Designing a minibinder against a YwqK family antitoxin

The target is the toxin-antitoxin system YwqK family antitoxin from Cytophagales, or possibly one domain of it.

Target sequence: MNVLGYIKKLVVLFFILNVYYCFAQDTTFYDAEHVRSISYLLEDGGRKIVTYYKNGNKSAVEHFKKGDLHGFATYLYPDGTIKGQEMWKNGLLHGNAKYFHPNGLIDKTGDYDRGLYTGKWEHFHPNSKMERVVYYENGLPDGPWKVYNEKGVLIQEGYYENGKEEGNWLFYTNKGRLEFEGMYEDGVRVGDWYYYDKKGRKSKLDKEDY

Starting binder sequence: MITINISPLTSNGDIVIKELGEPKIIKVSKNLTDEQLEKVKKEVKKYVKKVRKEAKKRKEKVQIDISMGLFDEFEELL

Backbone model:
């Protein structure tokens, strides 16, 4: 091995030792044999905390700045598959989040703004078909609303405004036949509500039934 | 709607509650002993009960968002 190859090996070893030294600061335990968490002080003054299940598998990887969650957070099921991926800013959920069923398929995804749901949120059944689409503004449902069954059939749709049902709402059977419809205003059913039988015949519901 | 966020912290103290603004913020230390955690759980439960009482008077719903790192500890609040 020449002098240049020796120097390259020393530089690589130096980086490995410094990265390891910089990361391992504090450790907590379930008991004498089982680590609960390891806290690493980062060069920028932030912290990375790795948390474990008692079985030794990681349960979380979290980043902190000035004592608050900041940056990416990853959460895992006991078998090591991803449970959730979140973005944090100054102690509040901020940006895209993804959550997963235990089978590894996506459960839901959407955005946070300063700790509150914002924009489009999509929910998925364990079989990967769409379950629900919800729009949020400042943490409140605001906009289109849709619900699907496990066969991918739309079973409910309507609108929210400022967290309350608003406008025309439609309810379908599990086979997708329109069954009920009517209007909401400020979260309250208003006007006439209608029922449709399996032949599509429309009848008005009595006020007592809605 | 009143939203409560429950999330971990690494700064001093066992618990921080910030009541002003939206969302309301509860921060729980990552390094609690089991005894300290039980005390903090009782304090959080008491605070959530107070918020639910206030929300009921105003005919508002309460949404509790628990960080995944604290979910097992606080899921009973849901």
């Amino acid at each position: 091995m020449n002098v240049l190859g020796y120097i390259k090996k020393l530089v690589v070893l130096f980086f490995i030792l410094n990265v390891y030294y910089c990361f391992a600061q504090d450790t907590t335990f379930y008991d004498a044999e089982h680590v609960r968490s390891i806290s690493y002080l980062l060069e920028d003054g932030g912290r990375k905390i790795v948390t474990y299940y008692k079985n030794g598998n990681k349960s979380a990887v979290e980043h902190f700045k000035k004592g608050d969650l900041h940056g990416f957070a990853t959460y895992l099921y006991p078998d090591g598959t991803i449970k959730g991926q979140e973005m944090w800013k100054n102690g509040l959920l901020h940006g895209n989040a993804k959550y997963f069923h235990p089978n590894g398929l996506i459960d839901k995804t959407g955005d946070y703004d300063r700790g509150l749901y914002t924009g489009k949120w999509e929910h998925f059944h364990p079989n990967s078909k769409m379950e629900r689409v919800v729009y949020y503004e400042n943490g409140l449902p605001d906009g289109p609303w849709k619900v699907y069954n496990e066969k991918g059939v739309l079973i409910q749709e309507g609108y929210y405004e400022n967290g309350k049902e608003e406008g025309n709402w439609l309810f379908y059977t599990n086979k997708g036949r329109l069954e009920f419809e009517g209007m909401y205003e400020d979260g309250v059913r208003v006007g006439d509500w209608y029922y449709y039988d399996k032949k599509g015949r429309k009848s008005k519901l009595d006020k007592e039934d809605y | 709607m009143i939203t409560i966020n429950i999330s971990p912290l690494t700064s001093n103290g066992d618990i921080v509650i910030k009541e002003l603004g939206e969302p309301k913020i509860i921060k729980v230390s990552k390094n609690l002993t089991d005894e300290q955690l039980e005390k903090v759980k009782k304090e959080v439960k008491k605070y959530v009960k107070k918020v639910r009482k206030e929300a009921k008077k105003r005919k508002e719903k309460v949404q509790i968002d628990i960080s995944m790192g604290l979910f097992d500890e606080f899921e009973e609040l849901l």

All structures and binding effects described here are computed, and none is measured.

1. Problem: Binder loop residue G69 lightly brushes target E62 and Y75. Is the G69L variant predicted to hold onto the target as well as before? Solution: No, it holds on less well in the model, so the starting design remains the incumbent. No reliable pose emerges. The loop may need glycine's flexibility or lack room for leucine.

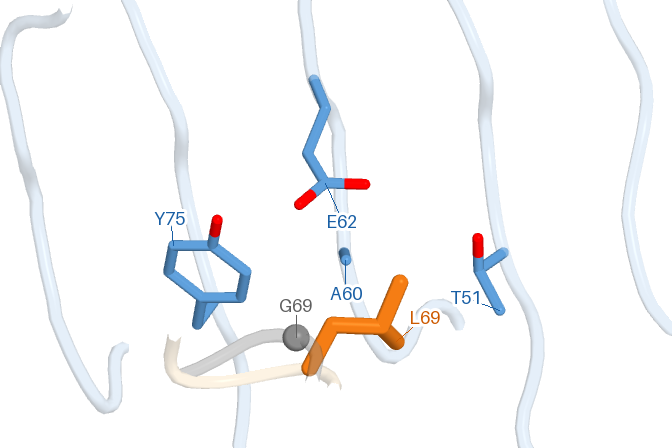
G69L is shown with the old side chain gray, the new one orange, and target T51, A60, E62 and Y75 blue. Only one of the repeated predictions is pictured each time, with dashes for its possible hydrogen bonds; only those that persist from model to model count as bonds in the text.

2. Problem: Binder Q63 grazes target Y117, while binder M68 rests against target Y75, K83, G84 and Y99. Will Q63E+M68D let the binder engage more strongly in the model? Solution: No, less strongly by prediction, and its placement is uncertain. Putting a charge beside the target's tyrosines may be costly, though neither replacement is tested alone.

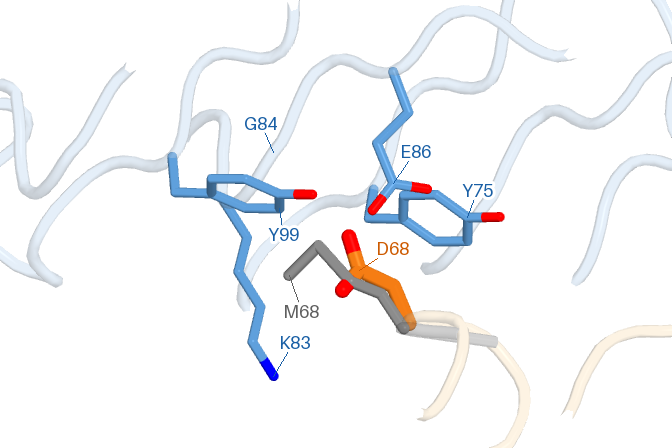
M68D is overlaid on the earlier pose, with target Y75, K83 and Y99.

3. Problem: Binder E22 just reaches target L116. Binder K30 lies against target I49 and F64, hydrogen-bonds to T51 and forms a salt bridge with E62. Is E22Q+K30E predicted to bind more strongly? Solution: No, predicted binding is weaker, with no dependable pose. Reversing the lysine's charge plausibly turns attraction to target E62 into repulsion, although E22Q may contribute.

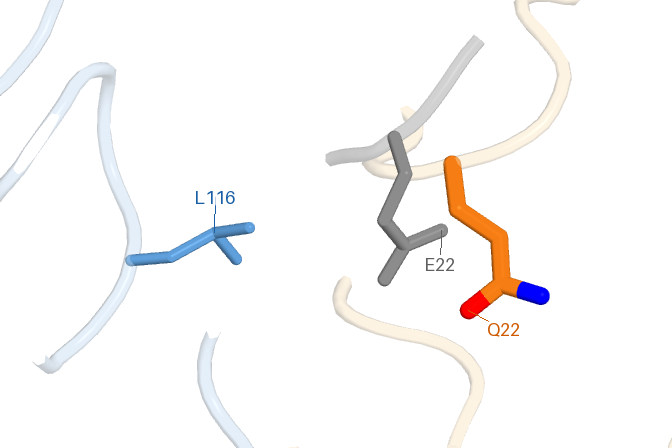
E22Q is overlaid on the earlier pose, with target L116.

4. Problem: Binder M1 contacts target L140, and binder P23 sits against target G115 and L116. Is M1S+P23S expected to hold on as well as the incumbent? Solution: No, it is expected to hold on less well, and its contacts cannot be trusted. Small, polar serines probably cover these target leucines poorly.

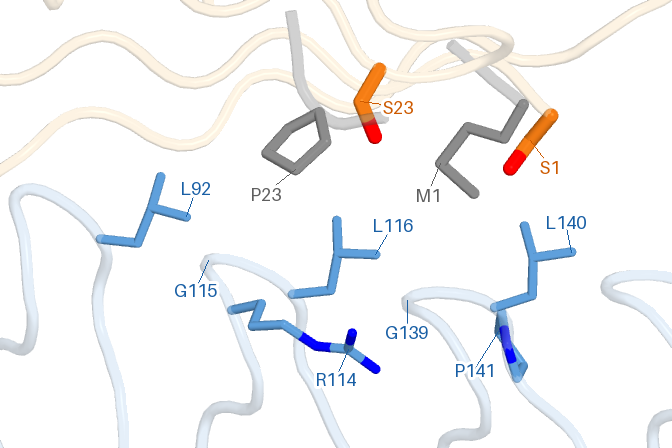
M1S+P23S appears with target G115, L116 and L140.

5. Problem: D65, on the binder's fourth strand, skims target G115 and Y117. Will D65Y let the binder engage more strongly in the model? Solution: Yes, predicted engagement is stronger, and this variant becomes the incumbent. Y65 settles against target Y112 and Y117, and binder T10 gains a hydrogen bond to the backbone of target G67. An aromatic ring likely suits the tyrosine patch better than a carboxylate, which prefers water.

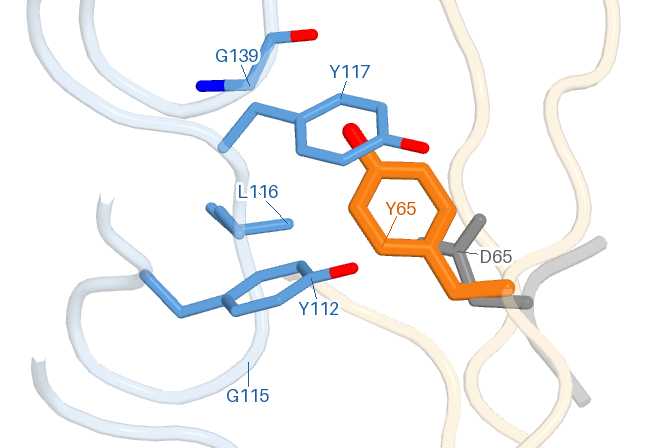
D65Y appears with target Y112, G115, L116 and Y117.

6. Problem: D34, in the binder's first helix, forms a salt bridge with target R36. Is D34F predicted to bind more strongly? Solution: No, predicted binding is far weaker, and the binder finds no convincing placement. Losing the charge pair is a likely cause, and the ring's bulk may add to it.

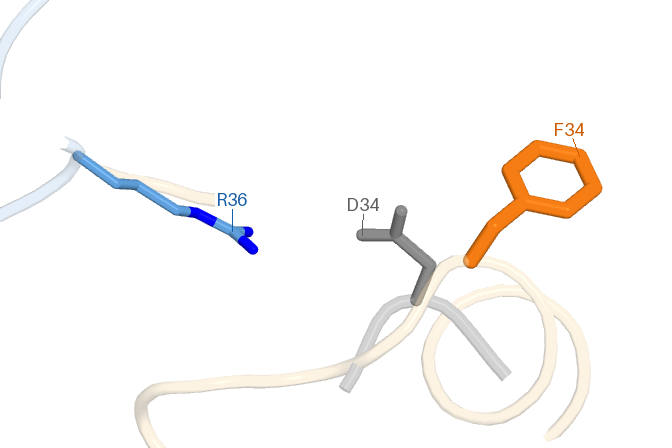
D34F is overlaid on the earlier pose, with target R36.

7. Problem: Binder M1 leans on target L140, and binder M68 now meets target Y75, K83, E86 and Y99. Does M1N+M68Q still hold on as well in the model? Solution: No, its predicted hold is much poorer and its pose unreliable. Both replacements exchange a greasy side chain for a polar amide, which suggests that hydrophobic contact matters at one or both sites.

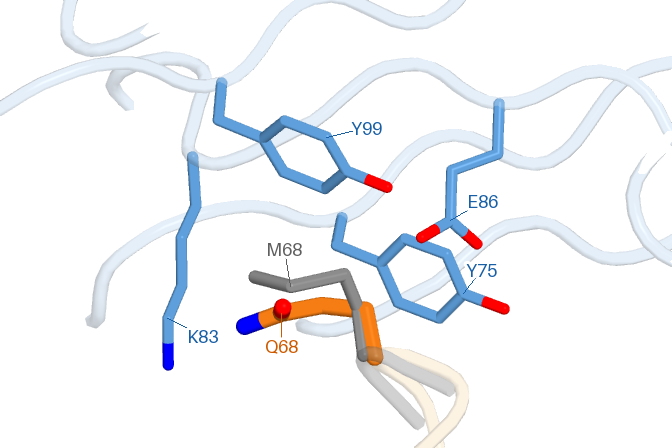
M68Q is overlaid on the earlier pose, with target Y75, K83, E86 and Y99.

8. Problem: Binder loop residue S67 nestles against target W88. Will S67M strengthen the predicted engagement? Solution: No, the binder is predicted to engage far less strongly, without a well-defined pose. Methionine often pairs well with tryptophan, so the likely trouble is too little room for a long side chain.

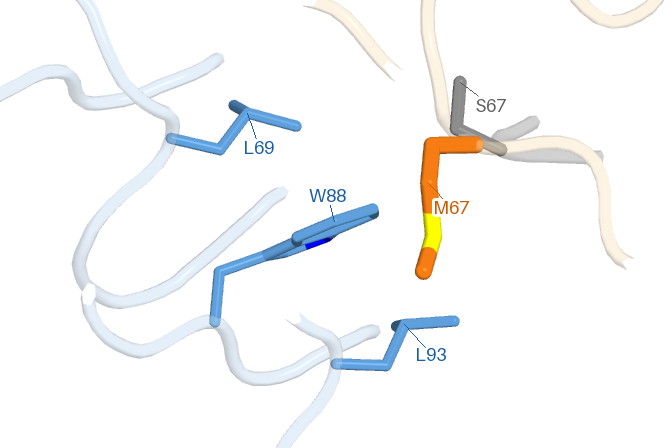
S67M is overlaid on the earlier pose, with target L69, W88 and L93.

9. Problem: I25, on the binder's third strand, contacts target L92, while binder M68 meets target Y75, K83, E86 and Y99. Is I25T+M68D predicted to bind more strongly? Solution: No, far more weakly by prediction, and no contacts can be assigned with confidence. Lost hydrophobic surface is again plausible, but each replacement's share is unknown.

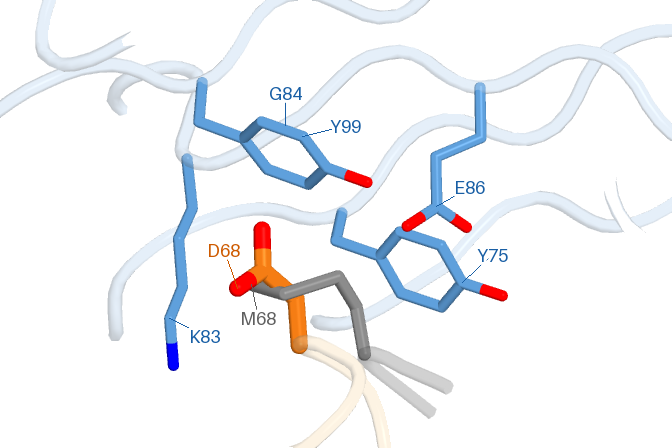
M68D appears with target Y75, K83, E86 and Y99.

10. Problem: N5, on the binder's first strand, touches target G115 and hydrogen-bonds to its backbone. Binder Y65 lies against target Y112 and Y117. Is N5D+Y65T expected to hold on as well as before? Solution: No, the computed hold is far weaker and the pose uncertain. Aspartate lacks asparagine's hydrogen-bond donor and threonine lacks the ring, so either loss could be responsible.

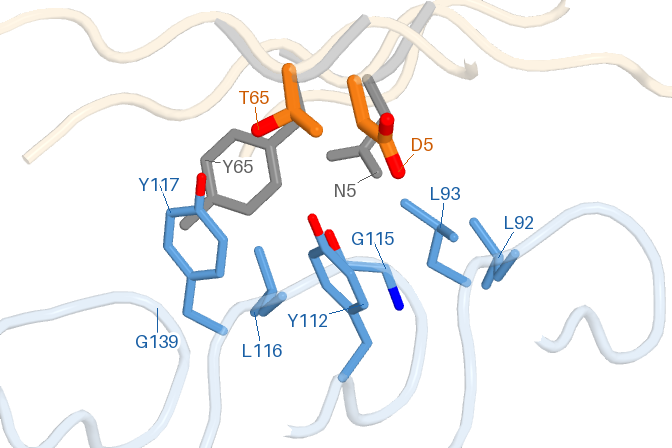
N5D+Y65T is overlaid on the earlier pose, with target Y112, G115 and Y117.

11. Problem: Binder S7 and S67 both rest on target W88. Will S7G+S67D let the binder engage more strongly in the model? Solution: No, modelled engagement falls sharply, leaving no trustworthy pose. Glycine may loosen the binder's first strand, and aspartate may be poorly hydrated against the tryptophan.

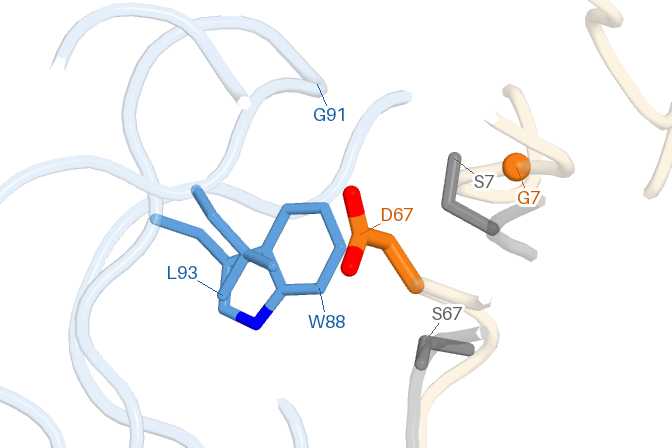
S7G+S67D is overlaid on the earlier pose, with target W88, G91 and L93.

12. Problem: Binder N5 hydrogen-bonds to the backbone of target G115, and binder Y65 contacts target Y112 and Y117. Is N5F+Y65Q predicted to bind more strongly? Solution: No, it is predicted to bind more weakly. F5 reaches target W88 and L93, but Q65 only grazes target G115 and Y117. Binder T3, I25 and K30 also lose their packing with target L116, L92 and F64, respectively. The new ring apparently cannot offset these losses.

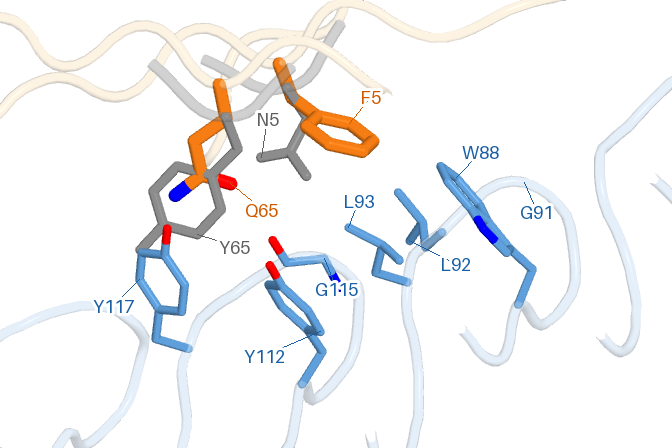
N5F+Y65Q appears with target W88, L93, Y112, G115 and Y117.

13. Problem: Binder M68 sits among target Y75, K83, E86 and Y99. Does M68L still hold on as well in the model? Solution: Yes, about as well by prediction, and the incumbent stays. L68 keeps all of those contacts except E86, suggesting that hydrophobic character matters more here than methionine itself.

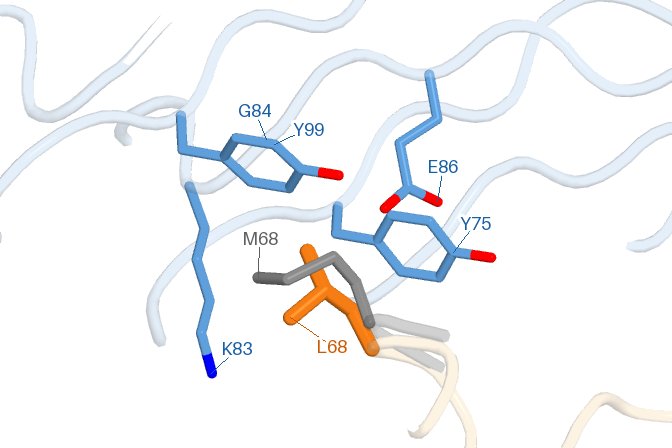
M68L appears with target Y75, K83, E86 and Y99.

14. Problem: Binder N5 hydrogen-bonds to the backbone of target G115, while L9, on the same binder strand, brushes target F64, G67 and D68. Will N5H+L9T strengthen the predicted engagement? Solution: Yes, the modelled binder engages more strongly and becomes the incumbent. H5 fits against target W88, L92 and G115. T9 hydrogen-bonds to the backbone of target G67, while binder T10 gives up the bond gained in step 5. The broader packing, the new bond or both may explain the gain.

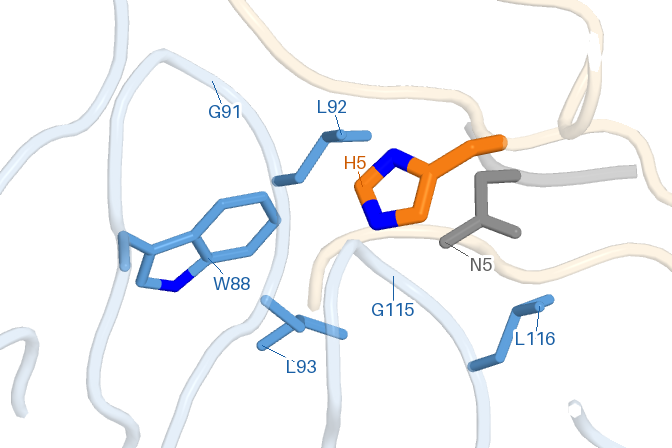
N5H appears with target W88, L92 and G115.

15. Problem: On the binder's third strand, P23 now lightly touches target L92 and R114, and binder I25 rests on that same leucine. Is P23E+I25M predicted to bind more strongly? Solution: Yes, predicted binding is stronger, and both replacements are kept. E23 and M25 retain the same partners, so local contacts do not explain the result. Elsewhere, the backbone of binder L32 hydrogen-bonds to target R36, and binder D72 forms a salt bridge with target K83. Binder H5 and M68 stop packing against target W88 and E86, respectively. A small shift in pose may be responsible.

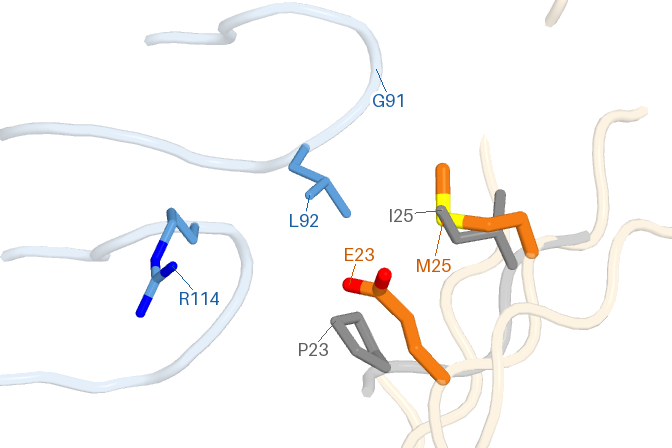
P23E+I25M appears with target G91, L92 and R114.

The best design overall carries N5H+L9T+P23E+I25M+D65Y. It is predicted to bind far better than the starting design, through a confidently modelled interface.

Final binder sequence: MITIHISPTTSNGDIVIKELGEEKMIKVSKNLTDEQLEKVKKEVKKYVKKVRKEAKKRKEKVQIYISMGLFDEFEELL

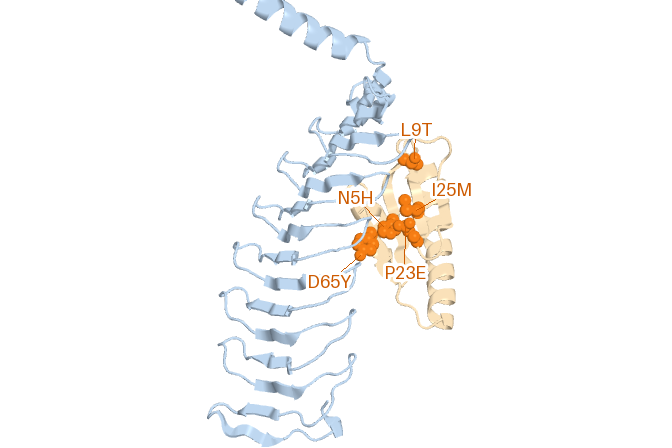
The final complex shows the target in pale blue and the binder in pale orange, with side chains that differ from the start as orange spheres.

The predictions favor tyrosine at binder position 65, against target Y112 and Y117, the only gain traced to a single replacement. They also favor hydrophobic methionine or leucine at binder position 68, against target Y75 and Y99, flanked by the binder's small S67 and G69. Binder H5 with T9, and E23 with M25, are supported only as pairs.

Further packing comes from binder M1, T3, S7, P8 and M25, which meet target L140, L116, W88, F64 and L92, respectively, while binder T9 and T10 hydrogen-bond to the backbone of target G67. Complementary charges pair binder K27, K30 and D72 with target D68, E62 and K83. Aspartate is strongly favored over phenylalanine at binder position 34, although its salt bridge is absent from the final model.

On the binder, the predictions argue against added bulk at positions 67 and 69. Less certainly, because the evidence comes from paired replacements, they discourage polar side chains at 1 and 68, charge reversal at 30 and an acidic residue at 5 or 67.